# Nanobody design against a Thorarchaeota MoaD/ThiS family protein

The target is a MoaD/ThiS family protein from a Thorarchaeota archaeon.

Target sequence: MSWVSCLTQDLRTIRATLVEVTSTKTVADLLHELNLSTDHVVLVDGQRLELDALVNENDRVVVLPLITGG

Starting nanobody, numbered sequentially along the chain: QVQLQESGGGLVQAGGSLRLSCAASGHTNNIYAMGWFRQAPGKEREFVGAINFVYDTTSYADSVKDRFTISRDNAKNTVYLEMNNLKPEDTAVYYCAALEWTLIDGYLTIDYEYWGQGTQVTVSS

Predicted starting complex, target first:
Amino acid sequence: MSWVSCLTQDLRTIRATLVEVTSTKTVADLLHELNLSTDHVVLVDGQRLELDALVNENDRVVVLPLITGG
Amino acid sequence: QVQLQESGGGLVQAGGSLRLSCAASGHTNNIYAMGWFRQAPGKEREFVGAINFVYDTTSYADSVKDRFTISRDNAKNTVYLEMNNLKPEDTAVYYCAALEWTLIDGYLTIDYEYWGQGTQVTVSS
């Protein structure tokens, strides 16, 4: 038995979006363009980025809501 | 497509400390979580602790809480298990494991589970 069953419940309640970035901008600006609040997680290459970090042109970015209410 | 390599096991006296490492290589862009399990002779493999890469949270088995700490190297897909105040009952083969996610219809799905070969930790009295 693996640990997957404990983690699966989080996955069932969380919608994730793959976003292609067309110009370099901060995470905060990207979220604003997507009409999303700063209570979202932004990942590039498996790394969570802070709001002031840059995402680059042609980065593949995954955006998830925070699980504070999930 | 993810390979896991544990290191840092060995022989240590009770009360001592060890740090295990687990390096992930291959297709590592979609790791959801990495964690540690252990198996003592004649016992079932048991969960030790894990770090969630997406939400940056940690969890631990009750038996090791307060003594073990899991951390991640932000620059690498490497996870550490710092074991302090070791006891003879901590003697086991320690396995690293990883979960890989994919997107299916806009939801994260855990598609694959990977395991290392294990590293022996022996705590003498």

Nothing here has been assayed: the structures and all effects on binding are a model's predictions.

## V54S

The CDR2 mutation V54S is predicted to diminish binding. Val54 rests against the target's Leu43, whereas the serine variant cannot be placed reliably on the target. A small polar side chain may be a poor partner for that leucine.

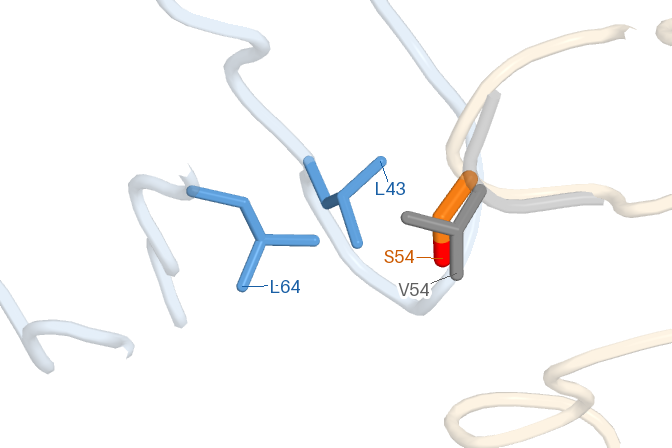
V54S near the target's Leu43 and Leu64, with the old side chain in gray, the new one in orange and target residues in blue. These views use one predicted model apiece and draw its polar contacts as dashes; some don't hold up in repeat predictions, and the text doesn't count them.

## L99P

L99P, in CDR3, scores below the parent sequence. Leu99 lies against Trp3, Val4 and Leu7 of the target's N-terminal helix, and with proline the binding mode becomes uncertain. Proline has less reach and restricts the backbone, either of which could matter.

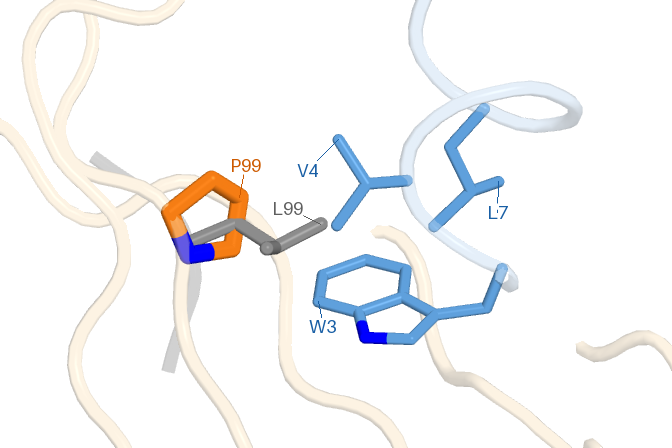
L99P with target residues Trp3, Val4 and Leu7.

## Y55F

Y55F, in CDR2, is predicted to boost binding greatly. Tyr55 touches the target's Ile14, Val41 and Ile67. Phenylalanine gives up Ile14, keeps the others and adds Leu11, Leu64 and Leu66, while its backbone still hydrogen-bonds to target Arg48. Without a hydroxyl to bury, the ring probably settles more easily into this hydrophobic patch.

Elsewhere, the binder's Tyr32 gains a hydrogen bond to the backbone of target Leu7, and its Asn29 loses one to target Gly46. Y55F is carried forward.

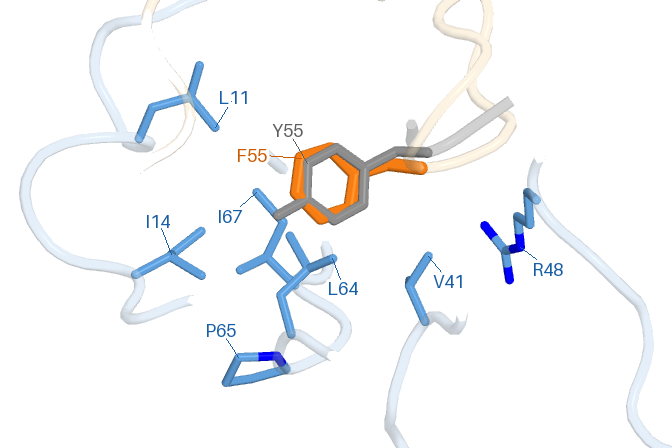
Y55F among target residues Leu11, Ile14, Val41, Arg48, Leu64, Pro65 and Ile67.

## N29S and F55Y

Combining N29S in CDR1 with the reversion F55Y is expected to hurt badly. Ser29 meets the target's Asp45 and forms a backbone hydrogen bond with Gly46, where Asn29 only grazes the loop. Tyr55 bonds to the backbone of target Pro65 but loses Leu11, Leu64 and Leu66. The new polar contacts may not repay the lost hydrophobic ones, though this variant cannot separate the two mutations.

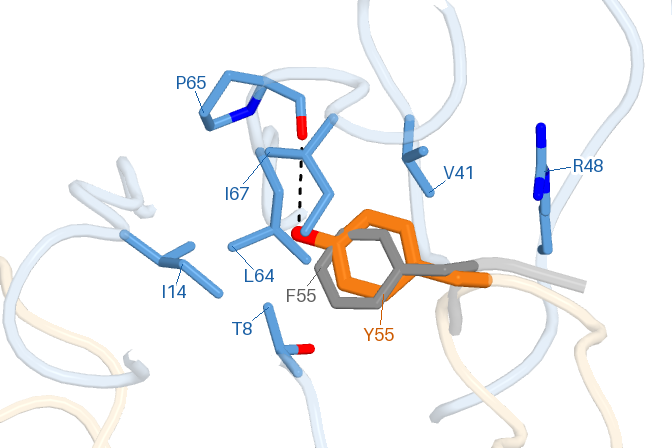
F55Y with target residues including Ile14, Val41, Leu64, Pro65 and Ile67.

## A50I and L99I

With A50I in CDR2 and L99I in CDR3, the variant scores far below the parent sequence. Both original residues touch the target's Trp3, and the double mutant has no dependable docked structure. Extra bulk at 50 or altered branching at 99 could crowd the tryptophan, but neither can be singled out.

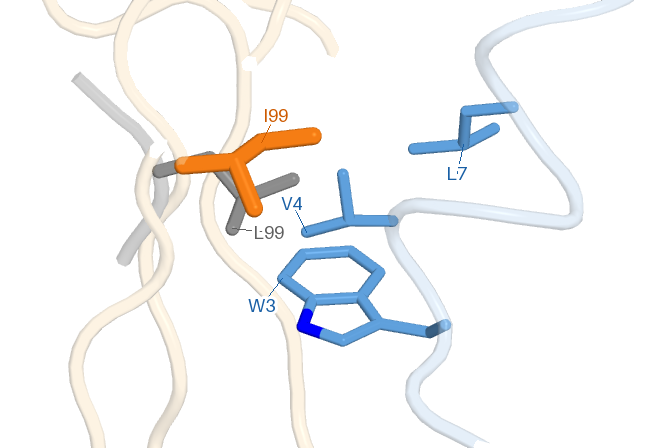
L99I beside the target's Trp3, Val4 and Leu7.

## F55V

F55V is predicted to diminish binding sharply. Phe55 spans the target's Leu11, Val41, Leu64, Leu66 and Ile67, and with valine the model cannot settle on a complex. Hydrophobicity alone seems insufficient, as valine is probably too short to cover this patch.

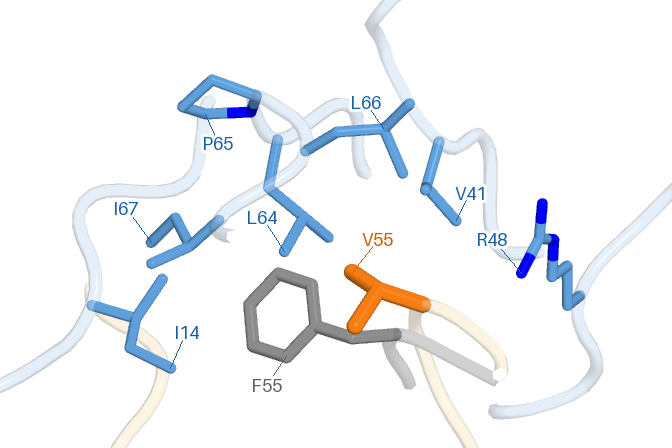
F55V with target residues including Val41, Leu64, Leu66 and Ile67.

## Y112K

The CDR3 mutation Y112K is expected to hurt. Neither tyrosine nor lysine makes a lasting contact with the target. The binder's Trp101 moves from target Gly46 to Val62, and its Val54 picks up target Leu43, but these shifts do not clearly explain the result.

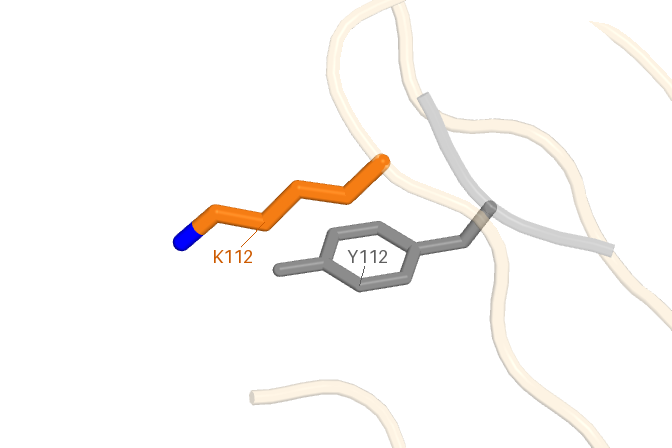
Y112K, with no target residue near enough to be drawn.

## V54Q

V54Q scores well below the parent sequence. In the parent, Val54 hydrogen-bonds through its backbone to the target's Arg48; the glutamine variant has no reliable placement. Since serine also does poorly, the position seems to prefer a compact nonpolar side chain, which may help hold the backbone in place.

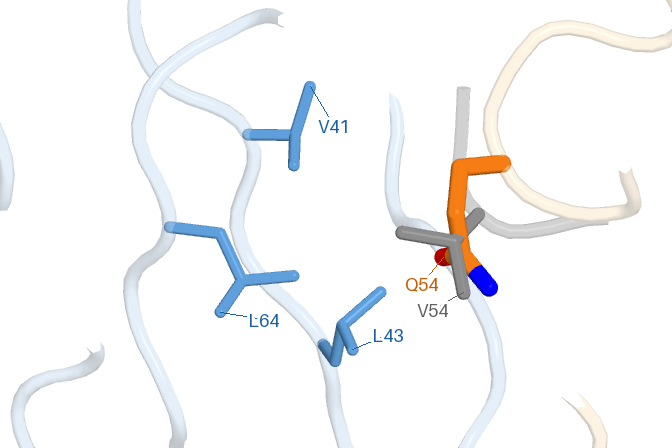
V54Q near the target's Val41, Leu43 and Leu64.

## N30F

N30F, in CDR1, is predicted to boost binding. Asn30 only brushes the target's Asp45 and Gly46, while phenylalanine lies against both. Glycine leaves the backbone exposed, which plausibly gives a flat ring a surface to rest on. Although the binder's Tyr32 loses some packing with target Leu7, N30F joins Y55F in the parent sequence.

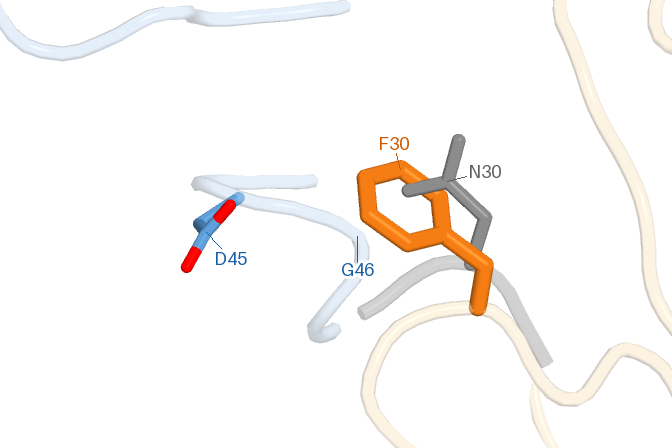
N30F beside the target's Asp45 and Gly46.

## L99Y

L99Y is expected to hurt binding. Tyrosine keeps leucine's contacts with the target's Trp3 and Val4 and adds Leu7. Around target Trp3, the binder's Ala97 loses contact and its Phe47 gains it. The larger ring may disturb the fit there, so touching more of the helix is not necessarily an advantage.

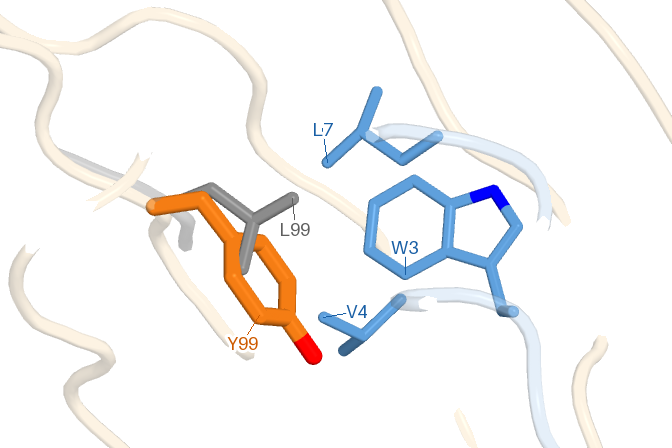
L99Y with the target's Trp3, Val4 and Leu7.

## E113I

The CDR3 variant E113I scores below the parent sequence. Glu113 sits loosely by the target's Ser2, Trp3 and Val4. Isoleucine makes firmer contact with Val4, but the binder's Phe55 loses its backbone bond to target Arg48. An acidic side chain may suit the start of a helix better, since backbone NH groups there lack partners.

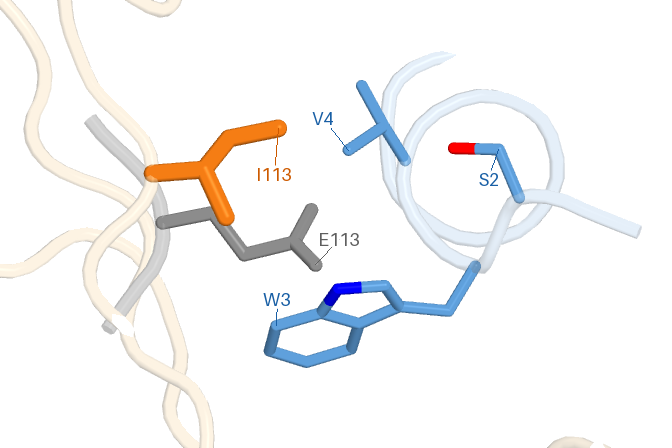
E113I near the target's Ser2, Trp3 and Val4.

## Y32F and L99Y

Together, Y32F in CDR1 and L99Y are predicted to diminish binding greatly. Phe32 touches the target's Leu7 and Leu11 but lacks tyrosine's hydrogen bond to the Leu7 backbone. Tyr99 stays against target Trp3 and Val4, and the binder's Ala97 again loses Trp3. L99Y alone costs less on the same parent, which suggests that the Tyr32 hydroxyl matters.

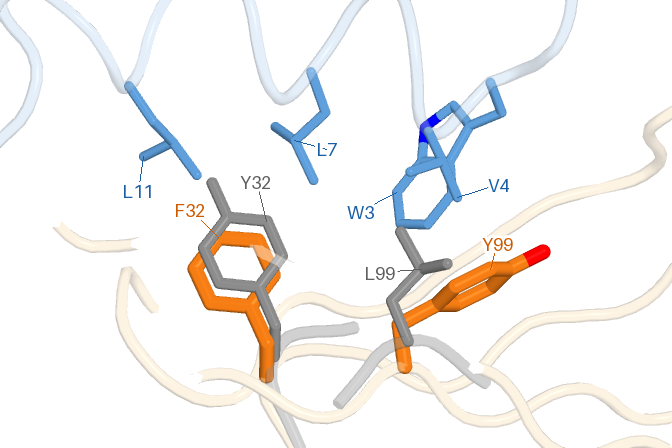
Y32F and L99Y with the target's Trp3, Val4, Leu7 and Leu11.

## A97M

A97M, at the base of CDR3, scores about level with the parent sequence. Methionine touches the target's Trp3 just as alanine does, and the binder's Phe47 also comes into contact with it. The flexible side chain appears to be accommodated without benefit, and Ala97 stays.

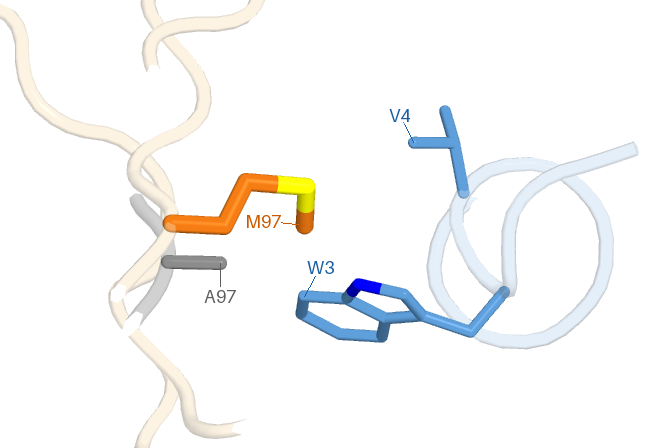
A97M beside the target's Trp3 and Val4.

## D56N and I110V

D56N in CDR2 and I110V in CDR3 are jointly expected to help. Asn56 lies against the target's Arg48, which Asp56 hardly reaches. Val110 meets target Thr8, whereas Ile110 touches Val4. The binder's Tyr32 regains packing with target Leu7 and its Phe47 meets Trp3, although Phe55 loses its backbone bond to Arg48.

Removing a negative charge beside an arginine is not an obvious gain, so closer fit is a likelier explanation than charge. Neither mutation is tested alone, and both enter the parent sequence.

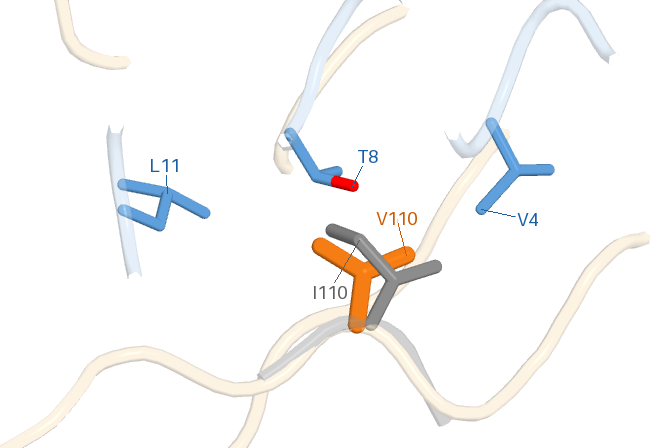
I110V near the target's Val4, Thr8 and Leu11.

## Y32L and L99Y

The pair Y32L and L99Y scores far below the parent sequence. In the parent, Tyr32 bonds to the backbone of target Leu7 and contacts Leu7, Thr8 and Leu11, while Leu99 covers target Trp3 and Val4. Changing both of these helix contacts leaves the binding mode unresolved, and the share of each mutation is unclear from this variant.

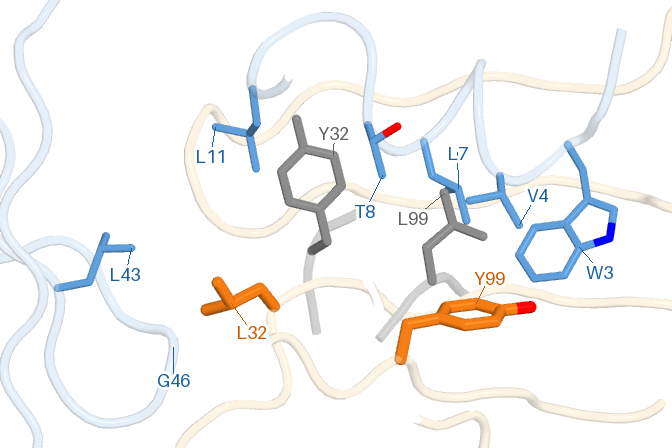
Y32L and L99Y with target residues including Trp3, Val4, Leu7, Thr8 and Leu11.

## E113V

E113V is predicted to diminish binding. In the current parent, Glu113 hydrogen-bonds to the target's Trp3. Valine cannot replace that bond and only skims Trp3 and Val4. As with isoleucine, a nonpolar side chain seems a poor substitute at the tip of the helix.

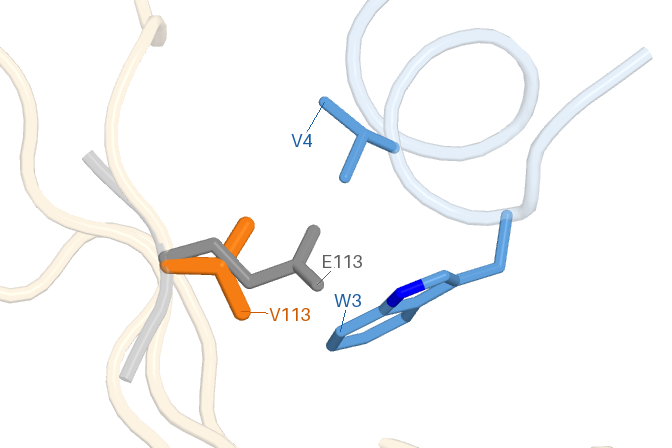
E113V beside the target's Trp3 and Val4.

## Y32L

On its own, Y32L is expected to hurt severely. Leucine has neither the ring with which Tyr32 covers the target's Leu7, Thr8 and Leu11 nor a hydroxyl for the Leu7 backbone, and no convincing complex emerges. This mutation is enough to produce a large predicted loss without L99Y.

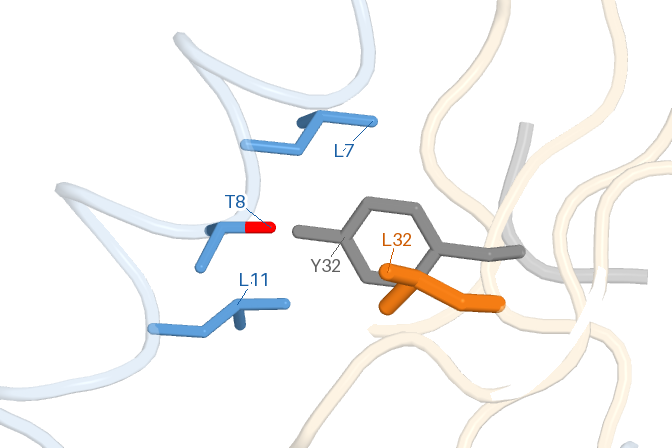
Y32L with the target's Leu7, Thr8 and Leu11.

## Y32L and G106E

Pairing Y32L with G106E in CDR3 gives a variant that scores far below the parent sequence. The parent has Tyr32 on the target's helix and Gly106 bonded backbone to backbone with target Ala16; the variant's position on the target is uncertain. Because Y32L alone does similar damage, little can be inferred about Glu106.

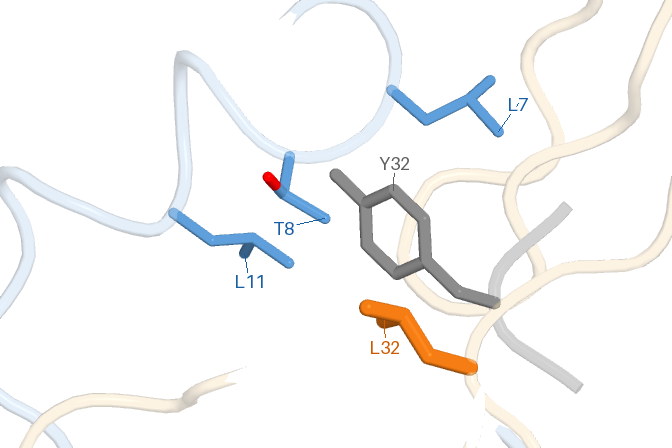
Y32L near target residues Leu7, Thr8 and Leu11.

## F55Y

F55Y alone is predicted to diminish binding. Tyrosine keeps the target's Val41, Leu64, Leu66 and Ile67 and restores the backbone bond to Arg48, but loses Leu11. This again suggests that the patch suits a ring without a hydroxyl, and Phe55 is retained.

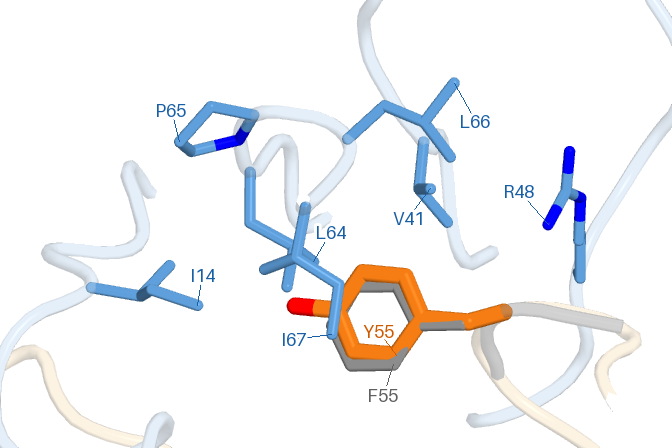
F55Y with target residues including Val41, Arg48, Leu64, Leu66 and Ile67.

## Final design

The best design carries N30F, Y55F, D56N and I110V. It scores far above the starting nanobody, and its predicted interface is of moderate confidence.

Final sequence: QVQLQESGGGLVQAGGSLRLSCAASGHTNFIYAMGWFRQAPGKEREFVGAINFVFNTTSYADSVKDRFTISRDNAKNTVYLEMNNLKPEDTAVYYCAALEWTLIDGYLTVDYEYWGQGTQVTVSS

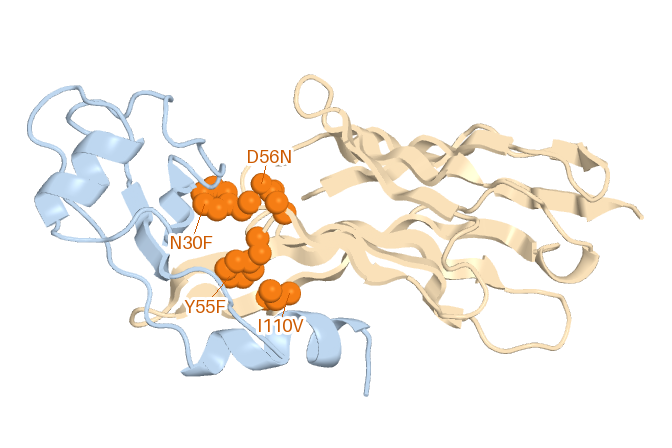
The final complex, with the target in pale blue, the binder in pale orange and side chains that differ from the start as orange spheres.

## What the predictions favor

On the target's hydrophobic patch of Leu11, Val41, Leu64, Leu66 and Ile67, the predictions favor phenylalanine at binder position 55 over the more polar tyrosine or the smaller valine. Next to it they favor the compact, nonpolar Val54, and a flat ring at 30 suits the target's Asp45–Gly46 loop.

Along the target's N-terminal helix, they favor tyrosine at binder position 32, for both its ring and its hydrogen bond, along with leucine at 99 and glutamate at 113. Target Trp3 is surrounded by the binder's Phe37, Phe47, Ala50, Ala97 and Leu99, with methionine tolerated at 97. Asn56 and Val110 are favored as a pair.

The changes to avoid are polar side chains at 54, a hydroxyl or a short side chain at 55, loss of tyrosine at 32, proline or tyrosine at 99, isoleucine at both 50 and 99, and branched nonpolar residues at 113. Lysine at 112 is also disfavored, even though that position makes no lasting contact with the target.